# A minibinder at the strand edge of C-signal

The most distinctive residue of this site on C-signal, from Cystobacterineae, is an asparagine just past the end of a β-strand, offering a polar amide amid largely hydrophobic neighbours. Every structure here was computed, and each change in binding was a prediction rather than a measurement.

Target sequence: MRAFATNVCTGPVDVLINNAGVSGLWCALGDVDYADMARTFTINALGPLRVTSAMLPGLRQGALRRVAHVTSRMGSLAANTDGGAYAYRMSKAALNMAVRSMSTDLRPEGFVTVLLHPGWVQTDMGGPDATLPAPDSVRGMLRVIDGLNPEHSGRFFDYQGTEVPW

Starting minibinder, 78 residues: MRIVRLDYPEYGVDYVFLRPSEEGRSVILPSNEESRRLRLEFLEALVEEEPEVELPPEVDEEVRRVIERALRRKRRRR

Computed backbone of the complex, before any changes:
């Protein structure tokens, strides 16, 4: 991860937006592809942790120290009434937990670390029934990021700034 | 804005978009192909605020089109 930071930027960073993610394979119980699940966890949960860790020196030089992680309502335990999607749901729940820890650990340094659910967006990942245009999702998430203050750290918001249940 | 293409496939990161700022608003956006719709919309929004863009030779045509659209849109708002 030090090589990642050196290859990207060594100067100040004010805002980190961890947007990378994958859907994984959505399999029935009994048919779960565990190699795919491991890959999904590596990208969705471990990736943001590794990138954030690598970028800490740059973020510490910055003025805002804001870190946003694109997650999903599908990672919410309370909202899960449909079941399924083991790899994706579990990987996003794992990301959500990682951000709770990161927020607690970094708050003394003035970091504001949040989770953002982009809504059910019209993307390949969102499927044919999604109705939210991607521009509306992104502008909403950027507005949330622009309005962050320290009391928001460790919280789970959607693109409209509404808290998503854990 | 700088666009840095990186091959970190085990992290799912294949692009990093960096908007440097002299006034303390620098943004870094690690992204991948599967998240490309949100990636492209984040990119468009960031370019509209900070229109100076350095493109690497390997940037794909879709990324280039989004940047050009955002720059055109900003010029019309003047």
């Amino acid at each position: 991860m030090r090589a990642f930071a050196t290859n990207v930027c060594t100067g100040p960073v004010d805002v980190l937006i961890n947007n990378a993610g994958v859907s994984g394979l959505w399999c029935a119980l009994g048919d779960v592809d565990y190699a795919d699940m491991a890959r999904t966890f590596t990208i969705n949960a471990l990736g943001p942790l590794r990138v954030t860790s690598a970028m800490l020196p740059g973020l510490r030089q910055g003025a805002l120290r804001r870190v946003a992680h694109v997650t999903s309502r599908m990672g919410s335990l309370a909202a899960n009434t449909d079941g399924g999607a083991y790899a994706y749901r579990m990987s996003k729940a794992a990301l959500n937990m990682a951000v709770r820890s990161m927020s607690t650990d970094l708050r003394p340094e003035g970091f504001v670390t949040v989770l953002l659910h982009p809504g059910w967006v019209q993307t390949d990942m969102g499927g044919p029934d999604a109705t939210l245009p991607a521009p509306d999702s992104v502008r909403g998430m950027l507005r949330v990021i622009d309005g962050l203050n320290p009391e928001h750290s460790g919280r789970f918001f959607d693109y409209q700034g509404t808290e998503v249940p854990w | 804005m700088r666009i840095v293409r990186l091959d970190y496939p085990e992290y799912g990161v294949d692009y990093v978009f960096l908007r440097p700022s002299e006034e303390g608003r620098s943004v870094i956006l690690p992204s991948n192909e599967e998240s490309r719709r949100l990636r492209l919309e984040f990119l468009e929004a960031l370019v509209e605020e900070e229109p100076e863009v350095e493109l690497p030779p390997e940037v794909d045509e879709e990324v280039r089109r989004v940047i050009e659209r955002a720059l055109r849109r900003k010029r019309r708002r003047r």

In the starting model, the binder's third strand paired with the target's strand at Val15 and Ile17, then ran past that asparagine, Asn19. The binder's first helix lay against target Pro118, Val138 and Leu142, while an early binder loop reached target Phe4 and Arg50. Each mutant was made from, and compared with, the current lead, initially the starting design. All mutations were in the binder.

## The paired strand and its flanks

Y11I with L29P gave a large predicted loss. Binder Tyr11 had rested against target Arg50, and binder Leu29 against target Ile17, but the mutant could not be placed reliably. Proline lacks a backbone NH and fits poorly within a strand, so L29P was the likelier cause, though it was not isolated.

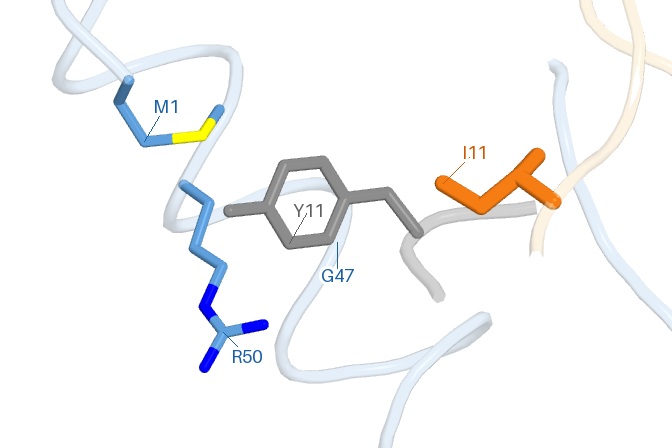
Y11I laid onto the earlier design's pose near target Met1, Gly47 and Arg50, with the old side chain gray, the new one orange and target residues blue. Each close-up shows one of several predicted models, with close polar atoms joined by dashes; the text goes by what most predictions agree on, which may be fewer bonds.

R37L and F42I, both in the first helix, were together predicted to be neutral. Binder Leu37 kept the arginine's contacts with target Thr123 and Ala134. Binder Phe42 had spanned target Ile17, Asn19, Val138, Met141 and Leu142, whereas isoleucine reached only Val138. A smaller hydrophobic residue seemed tolerable here, but the lead stayed unchanged.

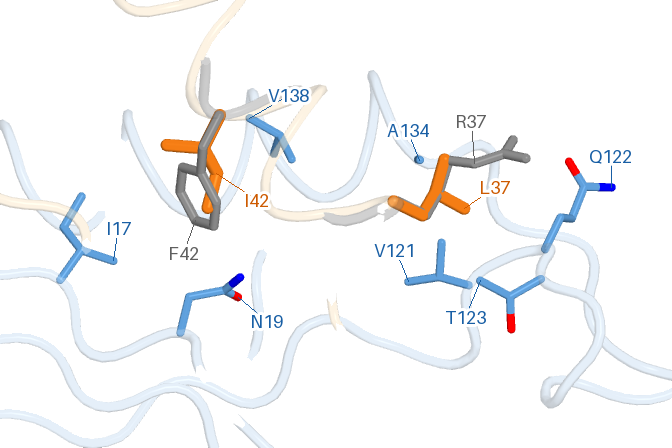
F42I and R37L among target Ile17, Asn19, Thr123, Ala134 and Val138.

The mutant with E10D and E34D showed no clear predicted gain or loss. Binder residue 10, previously peripheral, formed a backbone hydrogen bond to target Arg50. The shorter binder Asp34 still touched target Val22 but gave up Met125 and the hydrogen bonds to Ser23, which were apparently dispensable or compensated.

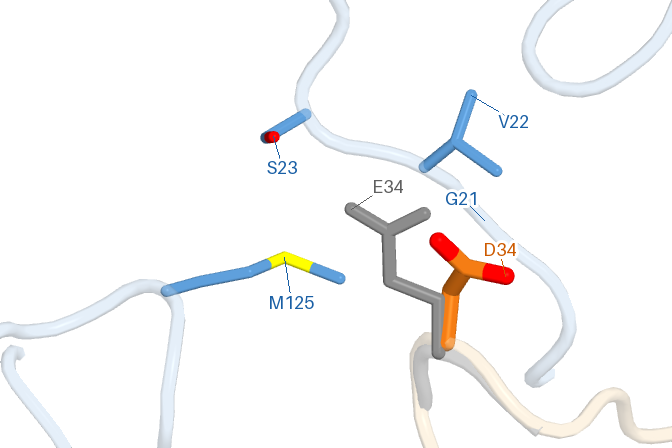
E34D beside target Gly21, Val22, Ser23 and Met125.

## The start of the helix and the loop before it

L38A with R39K was predicted to be strongly deleterious, and no trustworthy complex emerged. Binder Leu38 had nestled against target Pro118 and Val121, while binder Arg39 only grazed target Asn19. Since lysine preserves the charge, the removal of leucine's hydrophobic bulk was the more plausible explanation.

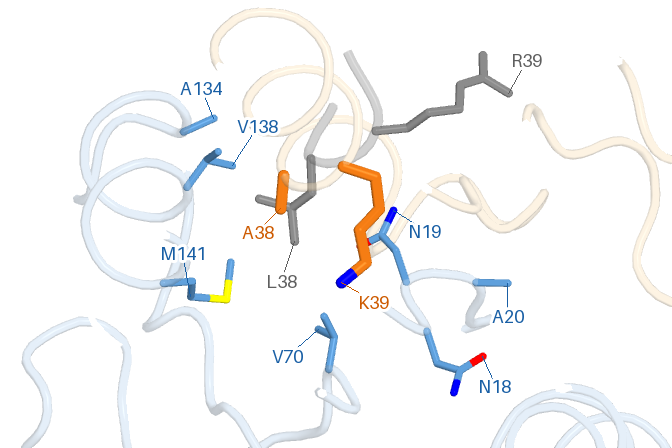
L38A and R39K laid onto the earlier design's pose near target Asn19, Ala134, Val138 and Met141.

A large predicted loss also followed Y11E with L38V, again without a dependable binding mode. Glutamate replaced the binder ring beside target Arg50, where its charge might have been welcome. Valine is shorter than leucine and less suited to a helix, so it may have failed to reach target Pro118 and Val121. Either mutation could have contributed.

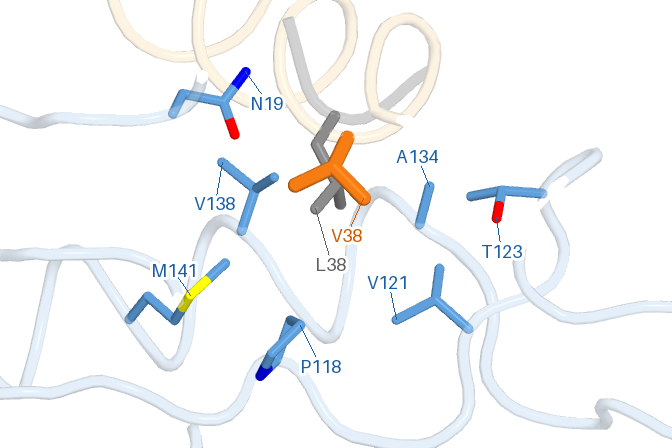
L38V laid onto the earlier design's pose near target Pro118, Val121, Thr123 and Val138.

L18V with S35D was predicted to be deleterious. Binder residue 18, in the second strand, moved from target Cys9 to Val8. Binder Ser35 had hydrogen-bonded to both the backbone and side chain of target Asn19; aspartate touched target Met125 instead, and binder Pro30 and Ser31 lost their Asn19 bonds too. A small hydroxyl probably suited this tight polar network better than a carboxylate.

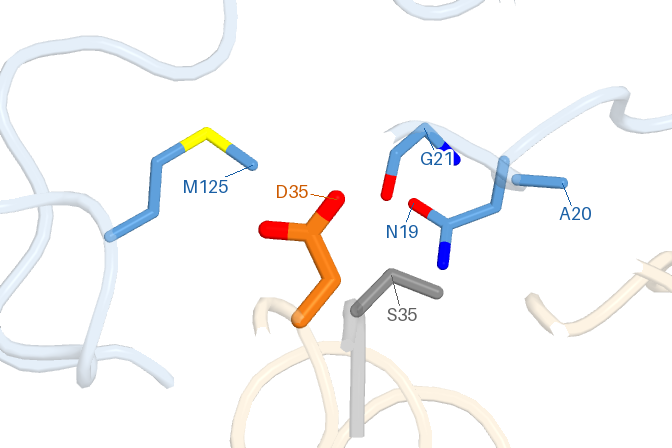
S35D beside target Asn19, Ala20, Gly21 and Met125.

## The hydrophobic patch by the target's first helix

I28Y with A45Q was predicted to be neutral. Binder Tyr28 preserved the strand pairing and the contacts with target Val13 and Met55, but not those with Val8 and Leu16. In the helix, binder Gln45 reached further than alanine, lying against target Val138 and Arg139 and hydrogen-bonding to the backbone of Pro135 and Arg139. The changes may have offset each other, and neither was kept.

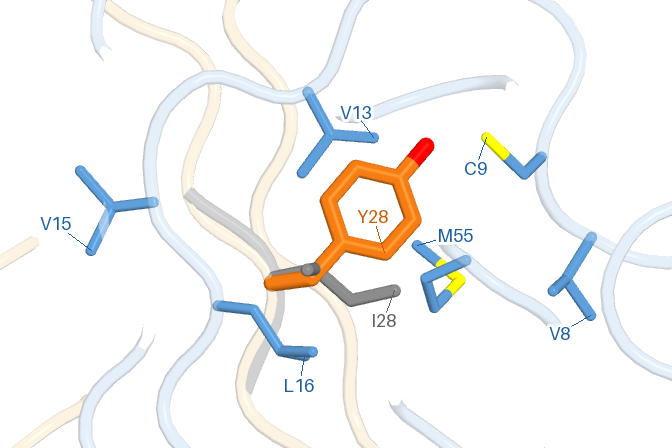
I28Y among target Val8, Val13, Val15, Leu16 and Met55.

Y11P with R36K left predicted binding about the same. Binder Pro11 lost the tyrosine's contact with target Arg50, and binder Lys36 lost a marginal one with target Asp124. Binder Tyr15 moved against target Phe4 and Val51, perhaps compensating. A ring at position 11 was therefore not essential, which pointed towards L29P and L38V in the earlier losses.

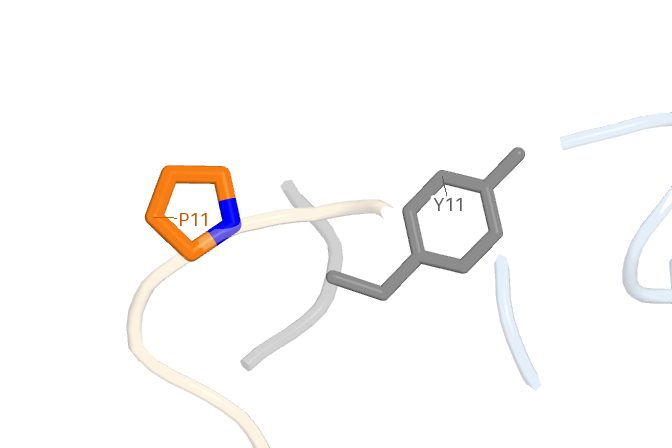
Y11P with the old binder laid onto the new pose, where no target residue was close enough to be drawn.

Y8M with R39Y produced a predicted gain, and this mutant became the current lead. Binder Tyr8 had touched target Phe4 and hydrogen-bonded to Asn7; methionine settled against target Val8 instead. Binder Tyr39 remained marginal to target Asn19, while binder Leu46 gained contact with target Leu142. Flexible methionine may have fitted the hydrophobic patch better, but the credit could not be divided.

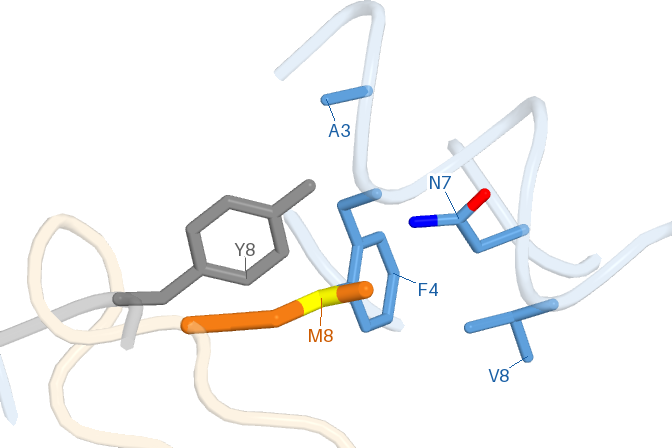
Y8M beside target Ala3, Phe4, Asn7 and Val8.

## Around target Asn19 and Val138

N32V with F42Y was predicted to be highly deleterious. Binder Val32 stayed near target Ala20 but could not replace asparagine's hydrogen bond to the Gly21 backbone. Binder Tyr42 kept the phenylalanine's neighbours, including target Ile17, Met141 and Leu142, yet brought a hydroxyl into that mostly nonpolar pocket. Either cost was plausible; the latter would fit the earlier tolerance of isoleucine.

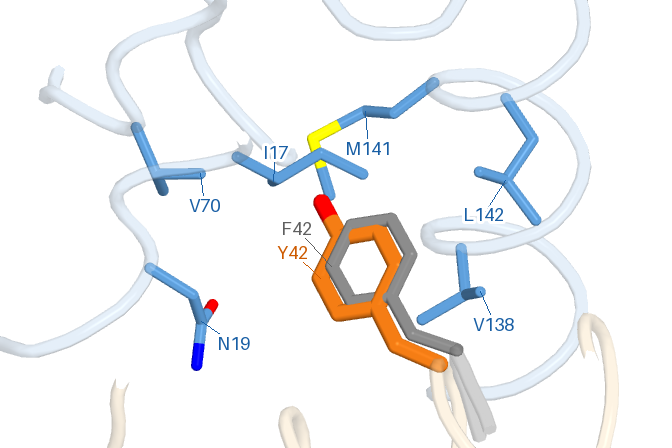
F42Y among target Ile17, Asn19, Val138, Met141 and Leu142.

Combining I28W and S35Y brought a large predicted loss, with no credible placement on the target. Binder Ile28 had sat against target Val13, Leu16 and Met55, and binder Ser35 against target Asn19 and Ala20. Tryptophan may have exceeded the room that accommodated tyrosine at 28, while a ring at 35 probably crowded out the serine's hydrogen bonds.

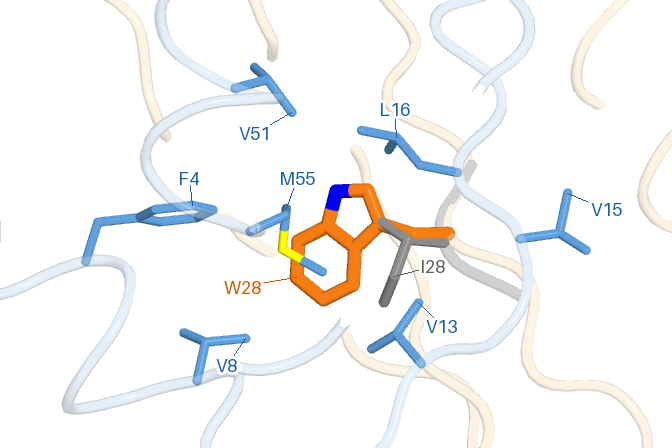
I28W among target Val8, Val13, Leu16, Val51 and Met55.

For Y39H with E41L, the predicted loss was large. Binder residue 39 still only skimmed target Asn19, and binder Leu41 touched target Ala134, Pro135 and Val138 just as glutamate had. Elsewhere, binder Pro30 lost its backbone bonds to target Asn19 and Ala20, and binder Ser31 its bond to Asn19. The contacts at the mutated positions did not explain this disruption.

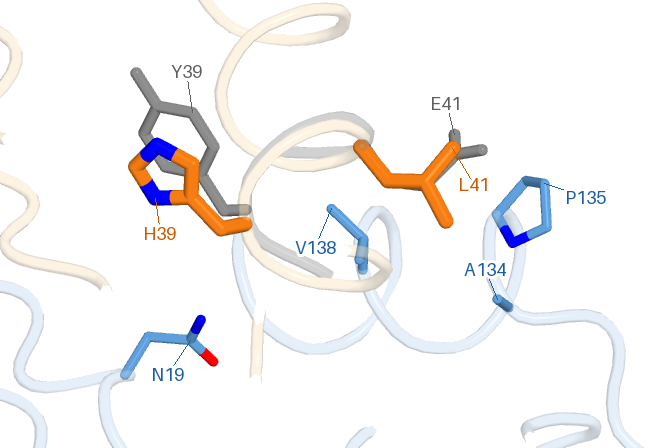
E41L and Y39H near target Asn19, Ala134, Pro135 and Val138.

S31R with L38E was predicted to be severely deleterious, and the binder sat differently on the target. Binder Arg31 made no lasting contact where serine had bonded to target Asn19. Binder Glu38 left target Pro118 for Met125, and binder Pro30 lost its backbone bonds. A charge probably suited the leucine's hydrophobic niche poorly, although the loss of serine may also have mattered.

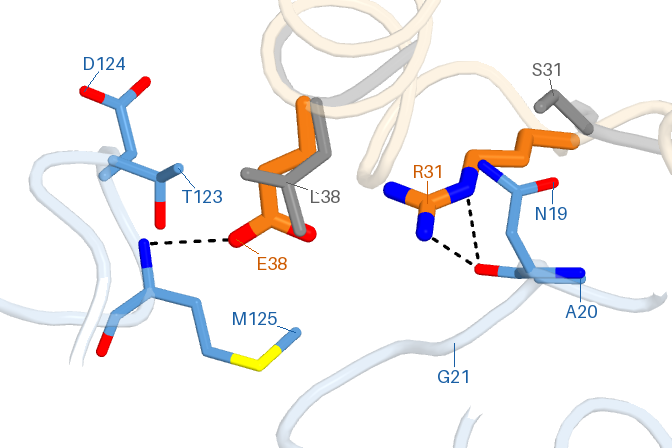
L38E and S31R near target Asn19, Ala20, Asp124 and Met125, with the old binder laid onto the new pose.

E10K with E41M resulted in a large predicted loss. Binder residue 10 stayed peripheral, drifting from target Arg50 to Thr42. Binder Met41 retained target Ala134, Pro135 and Val138, but binder Ser35 lost hydrogen bonds to target Asn19. Both hydrophobic replacements of Glu41 had thus accompanied a weakened Asn19 network, suggesting a role for its carboxylate that the contacts did not reveal.

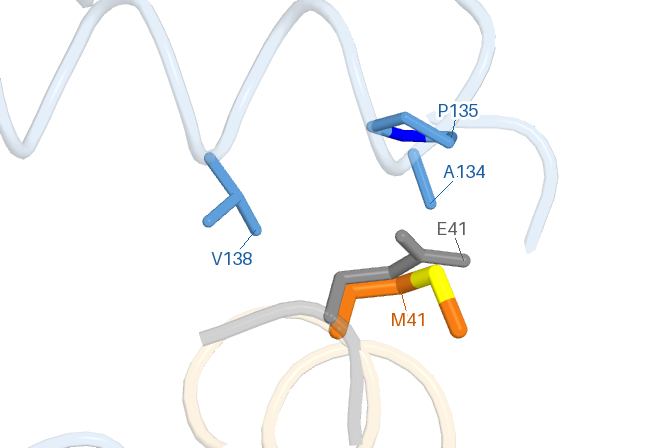
E41M beside target Ala134, Pro135 and Val138.

The pair E34I and R37H was predicted to be deleterious. Binder Ile34 kept target Val22 but lost the hydrogen bond to the Ser23 backbone, and binder His37 still touched target Thr123 and Ala134. Aspartate at 34 had shed that bond without evident cost, so the accompanying loss of bonds between binder Ser35 and target Asn19 seemed the better explanation.

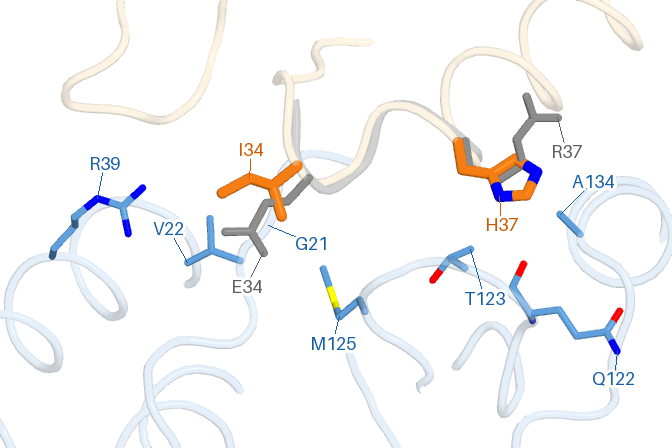
E34I and R37H near target Val22, Thr123, Met125 and Ala134.

## The rim of the site

L6Y with E10P was predicted to be neutral. In the early loop, binder Tyr6 traded leucine's contact with target Val8 for Ala3, Phe4 and Asn7. Binder Pro10 touched target Thr42, and binder Tyr11 left target Arg50. The loop appeared able to rearrange without net benefit, and the lead was unchanged.

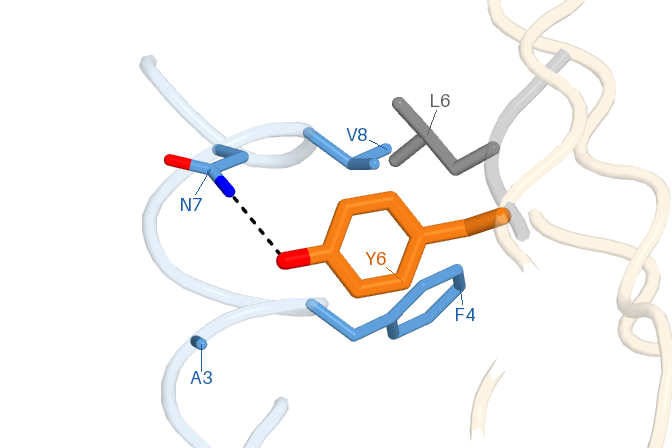
L6Y beside target Ala3, Phe4, Asn7 and Val8.

A predicted gain came from Y11F with E49R, and both passed into the current lead. Binder Phe11 kept target Arg50 and exchanged Met1 for Phe4 and Val51. Binder Glu49 had made no persistent contact, whereas arginine lay against target Leu142 and formed a salt bridge with Asp146. Complementing that acid plausibly helped, as might the ring's more hydrophobic setting.

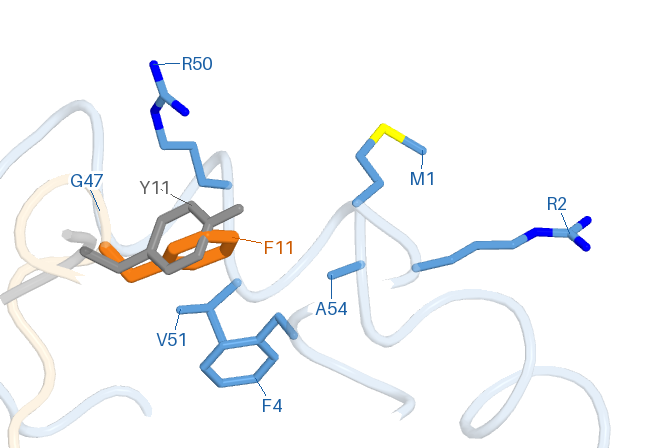
Y11F near target Met1, Phe4, Arg50 and Val51.

F11Y with R25Y was predicted to be beneficial and became the current lead. The restored binder Tyr11 kept the contacts with target Phe4, Arg50 and Val51. Binder Arg25 had touched target Leu64 and bonded to Asp14 through its backbone; tyrosine rested against target Cys9 and paired with the backbone of Pro12 and Asp14. As the contacts at 11 were unchanged, R25Y was the likelier source, perhaps by securing the start of the paired strand.

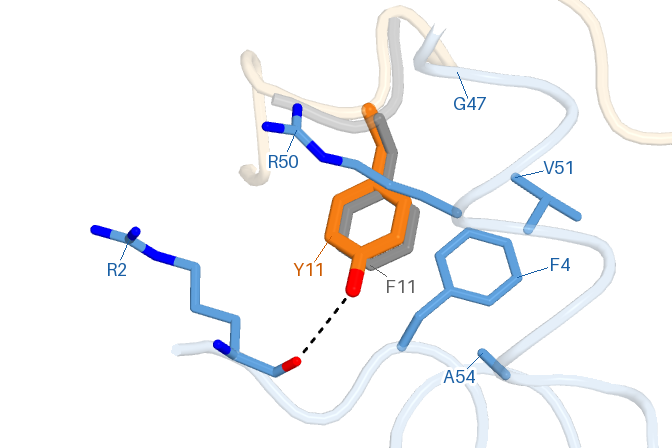
F11Y near target Phe4, Arg50, Val51 and Ala54.

## The interface as a whole

That mutant was the best overall, a large predicted gain over the start with a confidently modelled interface. It carried Y8M, R25Y, R39Y and E49R.

Final sequence: MRIVRLDMPEYGVDYVFLRPSEEGYSVILPSNEESRRLYLEFLEALVEREPEVELPPEVDEEVRRVIERALRRKRRRR

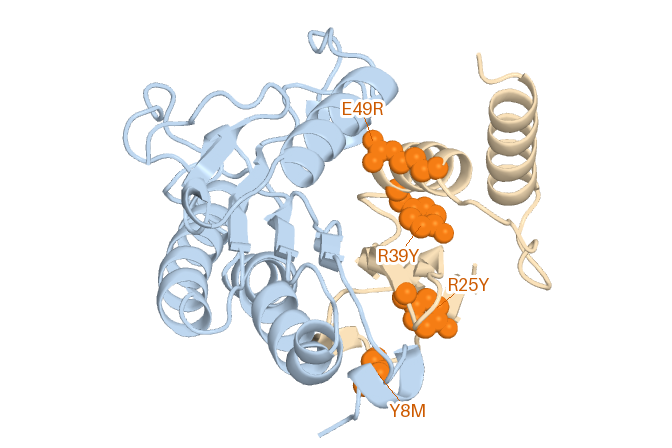
The whole final complex, with the target pale blue, the binder pale orange and side chains that differ from the start as orange spheres.

The predictions favored a binder that paired with the target's strand through Val15 and Ile17 and enclosed target Asn19 with the backbone of binder Pro30 and small hydroxyls at 31 and 35. They favored retaining binder Asn32 beside target Gly21, Ile28 against target Met55, Leu38 against target Pro118 and Glu41 beside target Pro135, with a nonpolar residue at 42 facing target Val138. The gains came at the edges, in mutants with methionine at 8 near target Phe4 and Val8, tyrosine at 25 against target Cys9 and at 39, and arginine at 49 opposite target Asp146.

With the caution that every mutation was tested in a pair, the predictions argued against proline at 29, bulk or charge at 31 and 35, a smaller or charged residue at 38, hydrophobic replacements at 41, and possibly tryptophan at 28 or tyrosine at 42. The most consistent warning sign in the models was the loss of hydrogen bonds to target Asn19.